# Side-chain replacements in a minibinder against a thioredoxin-like domain

A methionine, set beside a cysteine in a loop, marked the site studied on this thioredoxin-like fold domain-containing protein from Nitrospirota. A 94-residue helical minibinder was modelled against it. All structures and effects on binding were computed, and none was measured.

Target sequence: MAVLQVFIHRGCMSEQPACVLADQIRKEFPACRVDVIDNQERARTLGLPAVPAFVLDGELLAVGVPSKDWLVSRLHERSRRPKR

Starting binder sequence: MSIDELERILREIQRVADSELVPEEDRNFLEFFRGEISEYIRLLREREAEGEGVSEEVERLLRLYDEEMKAYYRHFRRIIRKVEEAEERRRRLQ

Binder helix 2 ran from the target's Trp70 past Val63 to Ser14, while helix 3 faced target Cys12, Met13 and the loop around Pro49. Each design was made from, and compared with, the best one so far, termed the incumbent.

## The cysteine loop and the centre of the site

Design 1 combined L64I and E68K in helix 3. Leu64 had grazed target Gly11, while Glu68 had packed against target Cys12 and hydrogen-bonded to the Met13 backbone. The design scored above the start and became the incumbent. Ile64 lightly touched target His9, Gly11 and Cys12. Lys68 still met Cys12 but bonded to the target's Val51 backbone, and binder Glu24 lost its salt bridge to target Arg74. Lysine's long reach and ability to donate to a carbonyl may have helped, although neither replacement was tested alone.

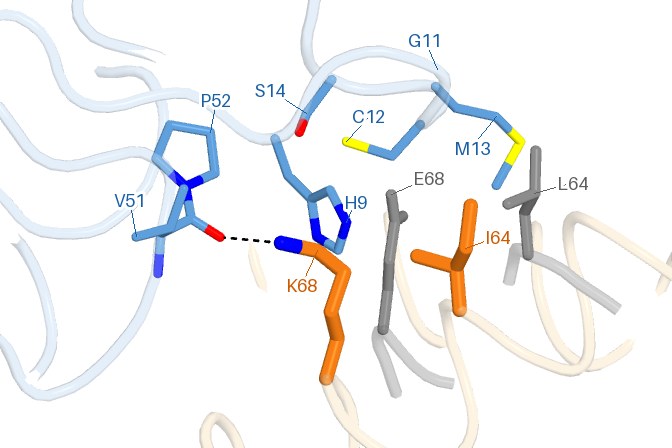
E68K and L64I near target His9, Gly11 to Ser14, Val51 and Pro52, with old side chains gray, new ones orange and target residues blue. In every panel, a dashed line is a polar contact in that particular model; the text counts only contacts that most of the models share.

Design 2 paired F32V with Y65G. Binder Phe32 had rested on target Ser14, Pro52, Gly64 and Val65, and binder Tyr65 on Cys12 and Met13, with a hydrogen bond to the latter's backbone. The pair was predicted to be strongly deleterious. No reliable pose emerged. Removing two aromatic rings probably cost much buried surface, and glycine may also have weakened the helix.

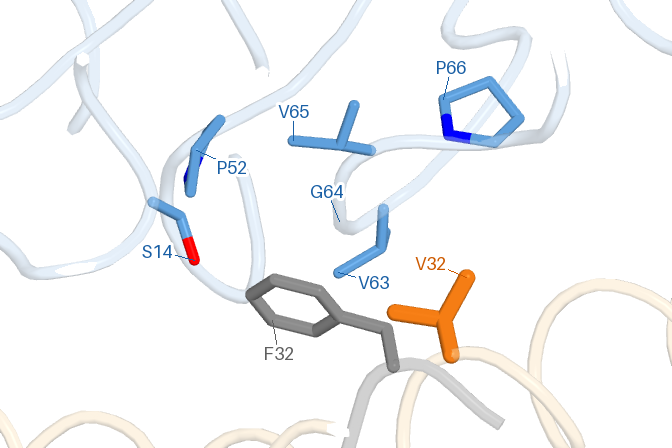
F32V beside target Ser14, Pro52 and Val63 to Pro66.

## Helix 2 near Trp70

In design 3, N28Q lengthened a binder side chain that lay against target Pro66 and Trp70. This replacement was predicted to be beneficial, and the design became the incumbent. Gln28 kept that packing and added a hydrogen bond to the target's Ser67 backbone. The extra methylene probably brought the amide within reach.

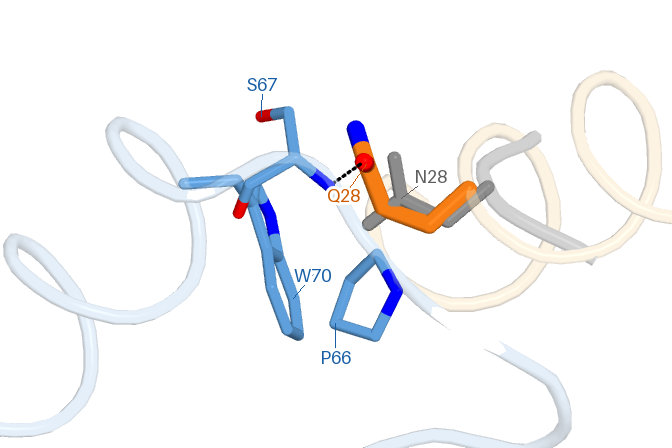
N28Q with target Pro66, Ser67 and Trp70.

E25R and E36P came together in design 4. Binder Glu25 had packed on target Trp70 and formed a salt bridge with Arg74, whereas Glu36 had only brushed target Met13 and Ser14. The design scored far below the incumbent, and its placement was uncertain. Either replacement could have been responsible, since one set a positive charge opposite Arg74 and the other put a proline, which lacks a backbone NH, inside a helix.

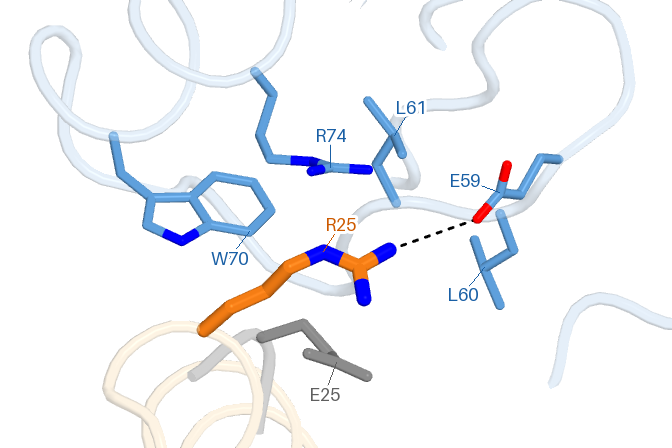
E25R near target Glu59 to Leu61, Trp70 and Arg74.

## Around Met13 and the Pro49 loop

Design 5 carried E36Q, at the binder position skimming target Met13 and Ser14, and Y72W, where tyrosine had packed on target Ala50. A strongly deleterious effect was predicted. The model gave no dependable pose. The larger indole may have crowded the loop, but its effect could not be separated from that of neutralizing Glu36.

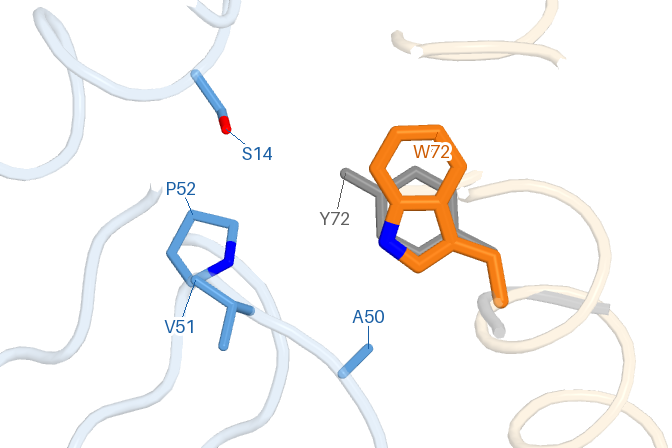
Y72W, laid onto the incumbent's pose, with target Ser14 and Ala50 to Pro52.

In design 6, Y65N replaced the binder tyrosine lying on target Met13. The prediction was neutral, leaving the incumbent in place. Asn65 packed on target Cys12 and Met13 and bonded to the Met13 backbone, while binder Glu36 and Tyr40 also closed on that methionine. Binder Phe32, Arg60 and Leu61 lost their respective contacts with target Pro52, Gly11 and Met13. Gains and losses apparently balanced.

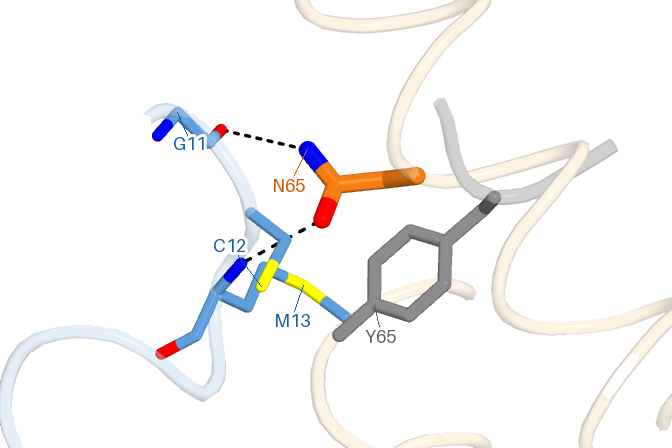
Y65N beside target Gly11, Cys12 and Met13.

Design 7 introduced H75V, removing a binder ring that had spanned target Pro49 and Val63. It scored far below the incumbent. Val75 reached Pro49 but not Val63, and binder Tyr72 gained a hydrogen bond to the target's Val51 backbone. In this background, the shorter side chain may have left the strand poorly covered.

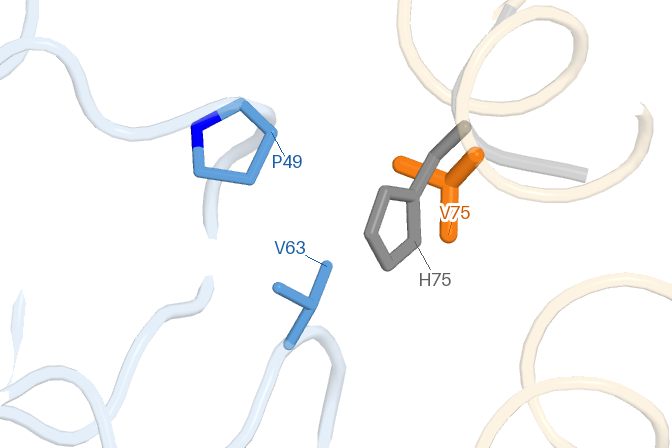
H75V with target Pro49 and Val63.

Design 8 joined Y65N and H75V, changing the binder residues that had contacted target Met13 and the Pro49–Val63 patch, respectively. The combination scored about level with the incumbent, which was retained. Val75 again missed Val63, and Asn65 reproduced the contacts and accompanying losses of design 6. Binder Glu36 and Leu43 packed on target Met13, and Lys68 bonded to target His9. This rearrangement may have offset the valine, so the cost of losing His75 depended on its context.

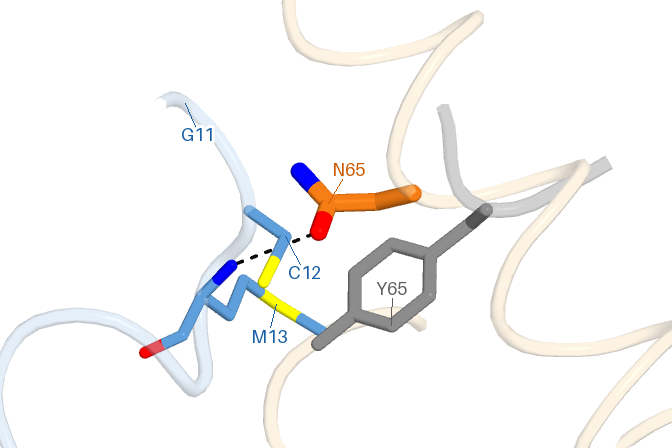
Y65N, in the double variant, near target Gly11, Cys12 and Met13.

## The flanks of the interface

In design 9, E24S and E39L altered binder glutamates that had, respectively, grazed target Trp70 and packed on target Met13. Together they were predicted to be neutral and were not kept. Ser24 hydrogen-bonded to target Trp70 and Arg74, Leu39 stayed on Met13, and binder Tyr65 bonded to the Met13 backbone. The added bonds brought no evident advantage, perhaps because water competes well at an interface edge.

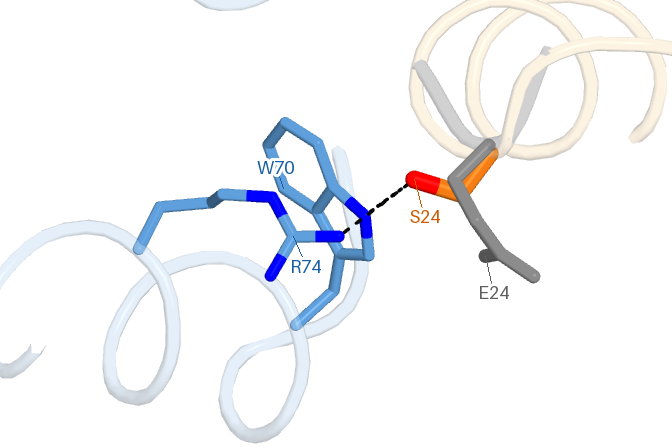
E24S with target Trp70 and Arg74.

Design 10 replaced two binder residues resting on target Met13, through E39Y and Y65E. It scored roughly even with the incumbent and did not displace it. Both new residues met Met13, and Glu65 also reached Cys12 and the Met13 backbone, as asparagine had. Binder Glu36, Lys68 and Tyr72 gained contacts with target Met13, Ser14 and Val51, respectively, while the losses of design 6 recurred. The methionine seemed to accept varied neighbours.

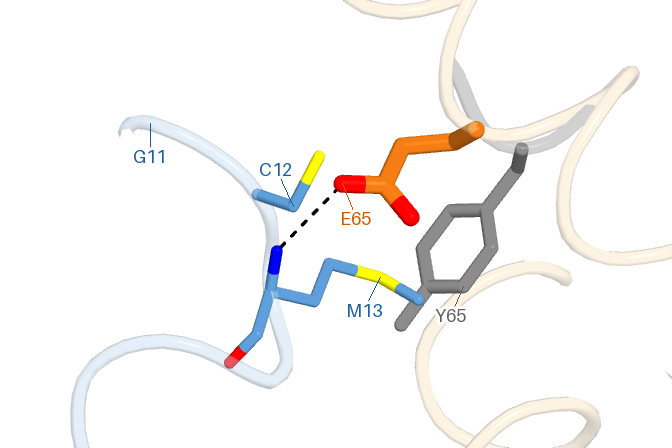
Y65E beside target Gly11, Cys12 and Met13.

H75V and R78Q made up design 11. Binder His75 had covered target Pro49 and Val63, and Arg78 had just reached Pro49. The predicted effect was strongly deleterious. Val75 held only Pro49, and Gln78 made no lasting contact. Binder Tyr72 bonded to the target's Val51 backbone, while binder Arg60 and Leu61 left the cysteine loop. H75V had been similarly costly alone, so no harm from R78Q needed to be assumed.

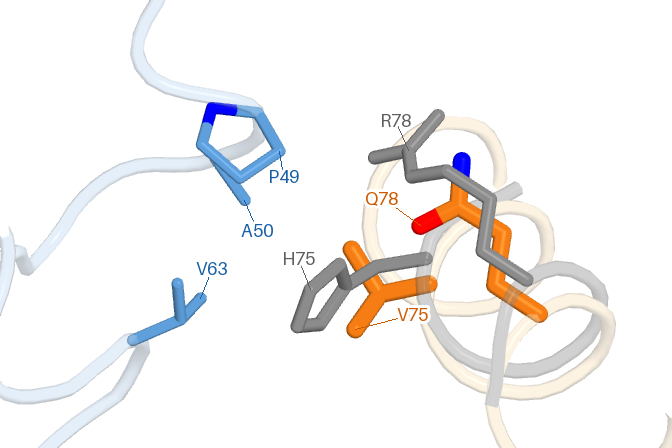
H75V and R78Q near target Pro49, Ala50 and Val63.

In design 12, Y40F removed the hydroxyl from a binder residue with no persistent target contact. The replacement was predicted to be neutral and was not adopted. Phe40 likewise stayed clear of the target, suggesting that the hydroxyl contributed little.

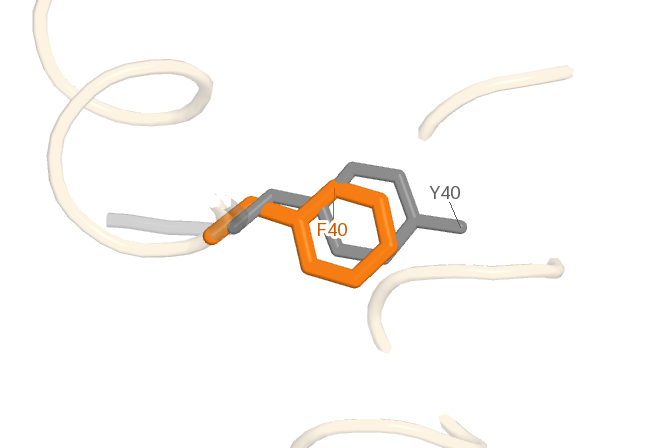
Y40F, with no target residue close enough to be drawn.

## Helix 2 opposite Met13 and Ser14

Design 13 carried E36Q alone, at binder Glu36's slight contact with target Met13 and Ser14. It scored far below the incumbent. Gln36 grazed only Ser14, binder Phe32 left target Pro52, and Tyr72 bonded to the target's Val51 backbone. These small shifts did not explain so large an effect. Because glutamine is close to glutamate in size, the charge may have mattered, and this replacement could have accounted for design 5 by itself.

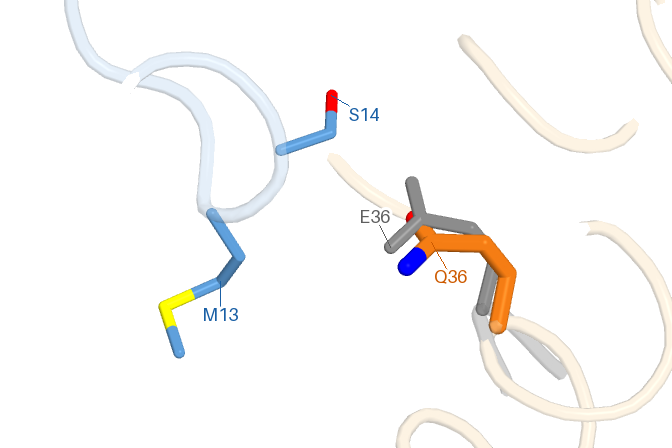
E36Q beside target Met13 and Ser14.

Design 14 combined E36D, shortening the side chain that skirted target Met13 and Ser14, with L61I, at a binder leucine packed on Met13. The pair was predicted to be strongly deleterious. No trustworthy pose was obtained. Preserving the charge did not suffice here, although the shorter reach of aspartate and the β-branching of isoleucine were both possible causes.

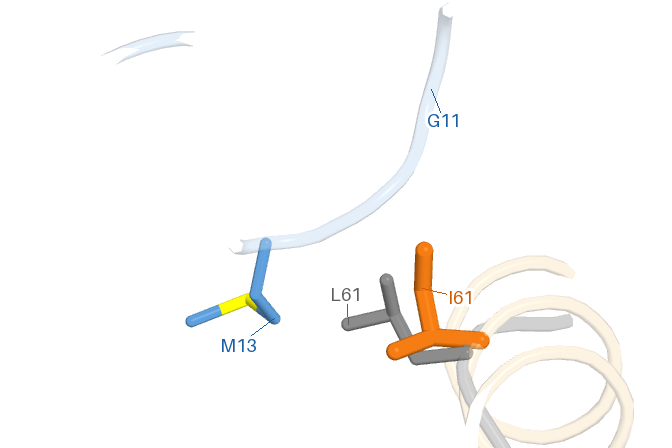
L61I, laid onto the incumbent's pose, with target Gly11 and Met13.

In design 15, E36R and R78H changed binder residues in light contact with the target, the first at Met13 and Ser14 and the second at Pro49. The result fell far below the incumbent. Arg36 brushed only Ser14, and His78 had no stable partner. Binder Phe32, Glu39 and Arg60 lost contacts with target Pro52, Met13 and Gly11, while the bond from binder Tyr72 to Val51 reappeared. The outcome fitted a preference for glutamate at position 36, although R78H was not isolated.

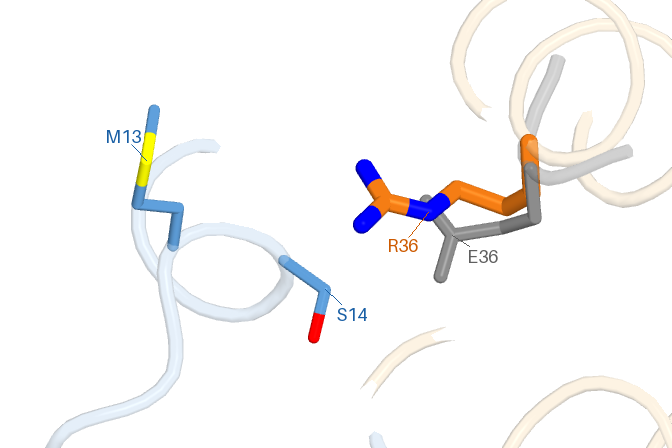
E36R near target Met13 and Ser14.

## Polar side chains facing the target's loops

Design 16 introduced Q28R, where binder Gln28 had packed on target Pro66 and Trp70 and bonded to the Ser67 backbone. Arginine was predicted to be strongly deleterious. The binder could not be placed with confidence. A bulky, charged group probably suited this spot less well than either amide, particularly with target Arg74 in the vicinity.

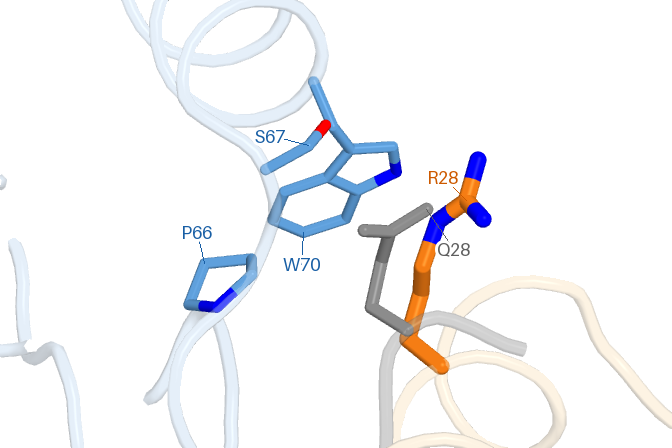
Q28R with target Pro66, Ser67 and Trp70.

In design 17, R60W replaced a binder arginine hydrogen-bonded to the target's Gly11 backbone. This design scored below the incumbent. Trp60 packed on target Arg10 and Ser14, and binder Ile64, Lys68 and Tyr72 gained contacts with target Arg10, Glu15 and Val51, respectively. However, binder Phe32 left Ser14, and Glu39 and Leu61 left Met13. Neutral designs had also lost the Gly11 bond, so disturbed packing around the loop was the likelier cause.

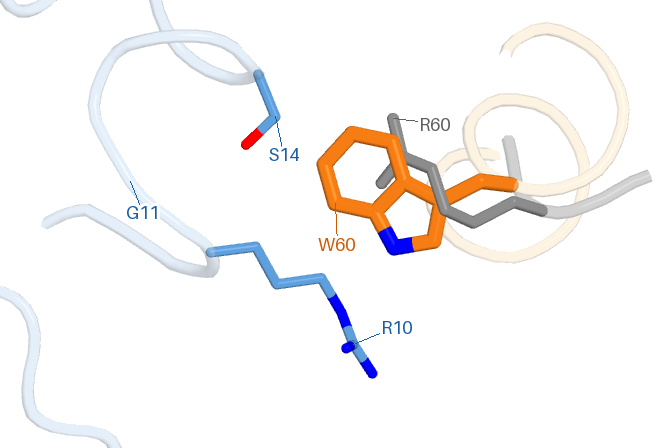
R60W near target Arg10, Gly11 and Ser14.

Design 18 used E39D to shorten a binder side chain lying on target Met13. It was predicted to be neutral, and the incumbent stood. Asp39 kept the contact, binder Leu43 joined it, and Tyr65 bonded to the Met13 backbone. As with leucine and tyrosine, position 39 appeared permissive.

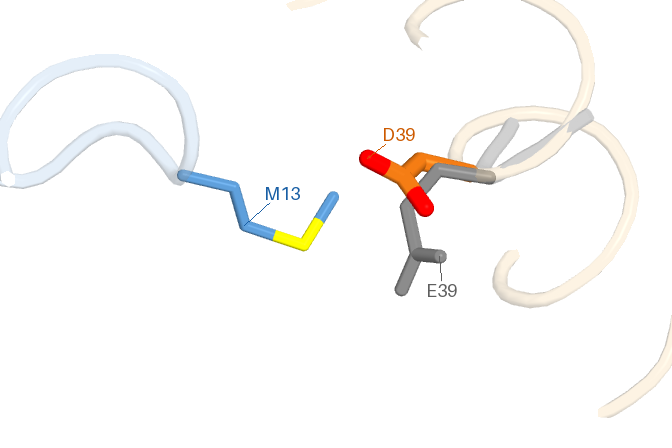
E39D beside target Met13.

## The resulting interface

Design 3, carrying L64I, E68K and N28Q, was the best overall. It scored far above the start, and its interface was predicted with confidence.

Final binder sequence: MSIDELERILREIQRVADSELVPEEDRQFLEFFRGEISEYIRLLREREAEGEGVSEEVERLLRIYDEKMKAYYRHFRRIIRKVEEAEERRRRLQ

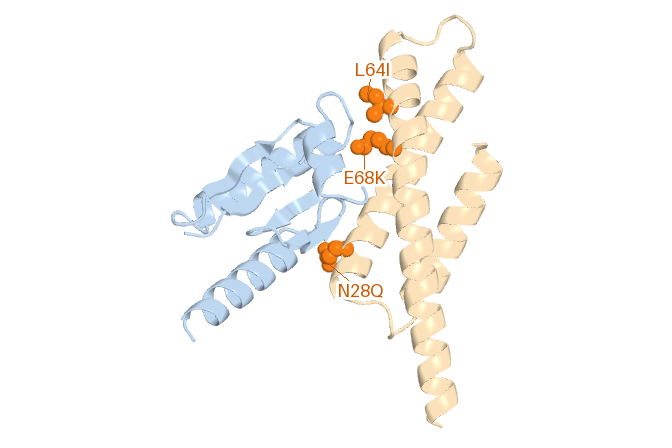
The final complex, with the target pale blue, the binder pale orange and side chains differing from the start as orange spheres.

The predictions favored a binder that combined packing on the target's loops with hydrogen bonds to their backbone. The clearest gain was glutamine at binder position 28, which reached target Ser67 while lying on Pro66 and Trp70. Ile64 and Lys68 were favored as a pair beside target Cys12, with the lysine bonding to Val51. Binder His75 bridged target Pro49 and Val63, and Glu36 was preferred despite its slight contacts.

Binder Phe29, Phe32 and Tyr72 supplied aromatic packing, Leu61 covered target Met13, and Glu25 paired with target Arg74, though none was tested individually. Binder positions 24, 39, 40 and 65 offered more latitude, with position 65 accepting polar side chains that reached the Met13 backbone. The predictions argued against arginine at 28, tryptophan at 60, valine at 75 without a compensating change, and any departure from glutamate at 36. Additional contacts alone did not ensure stronger predicted binding.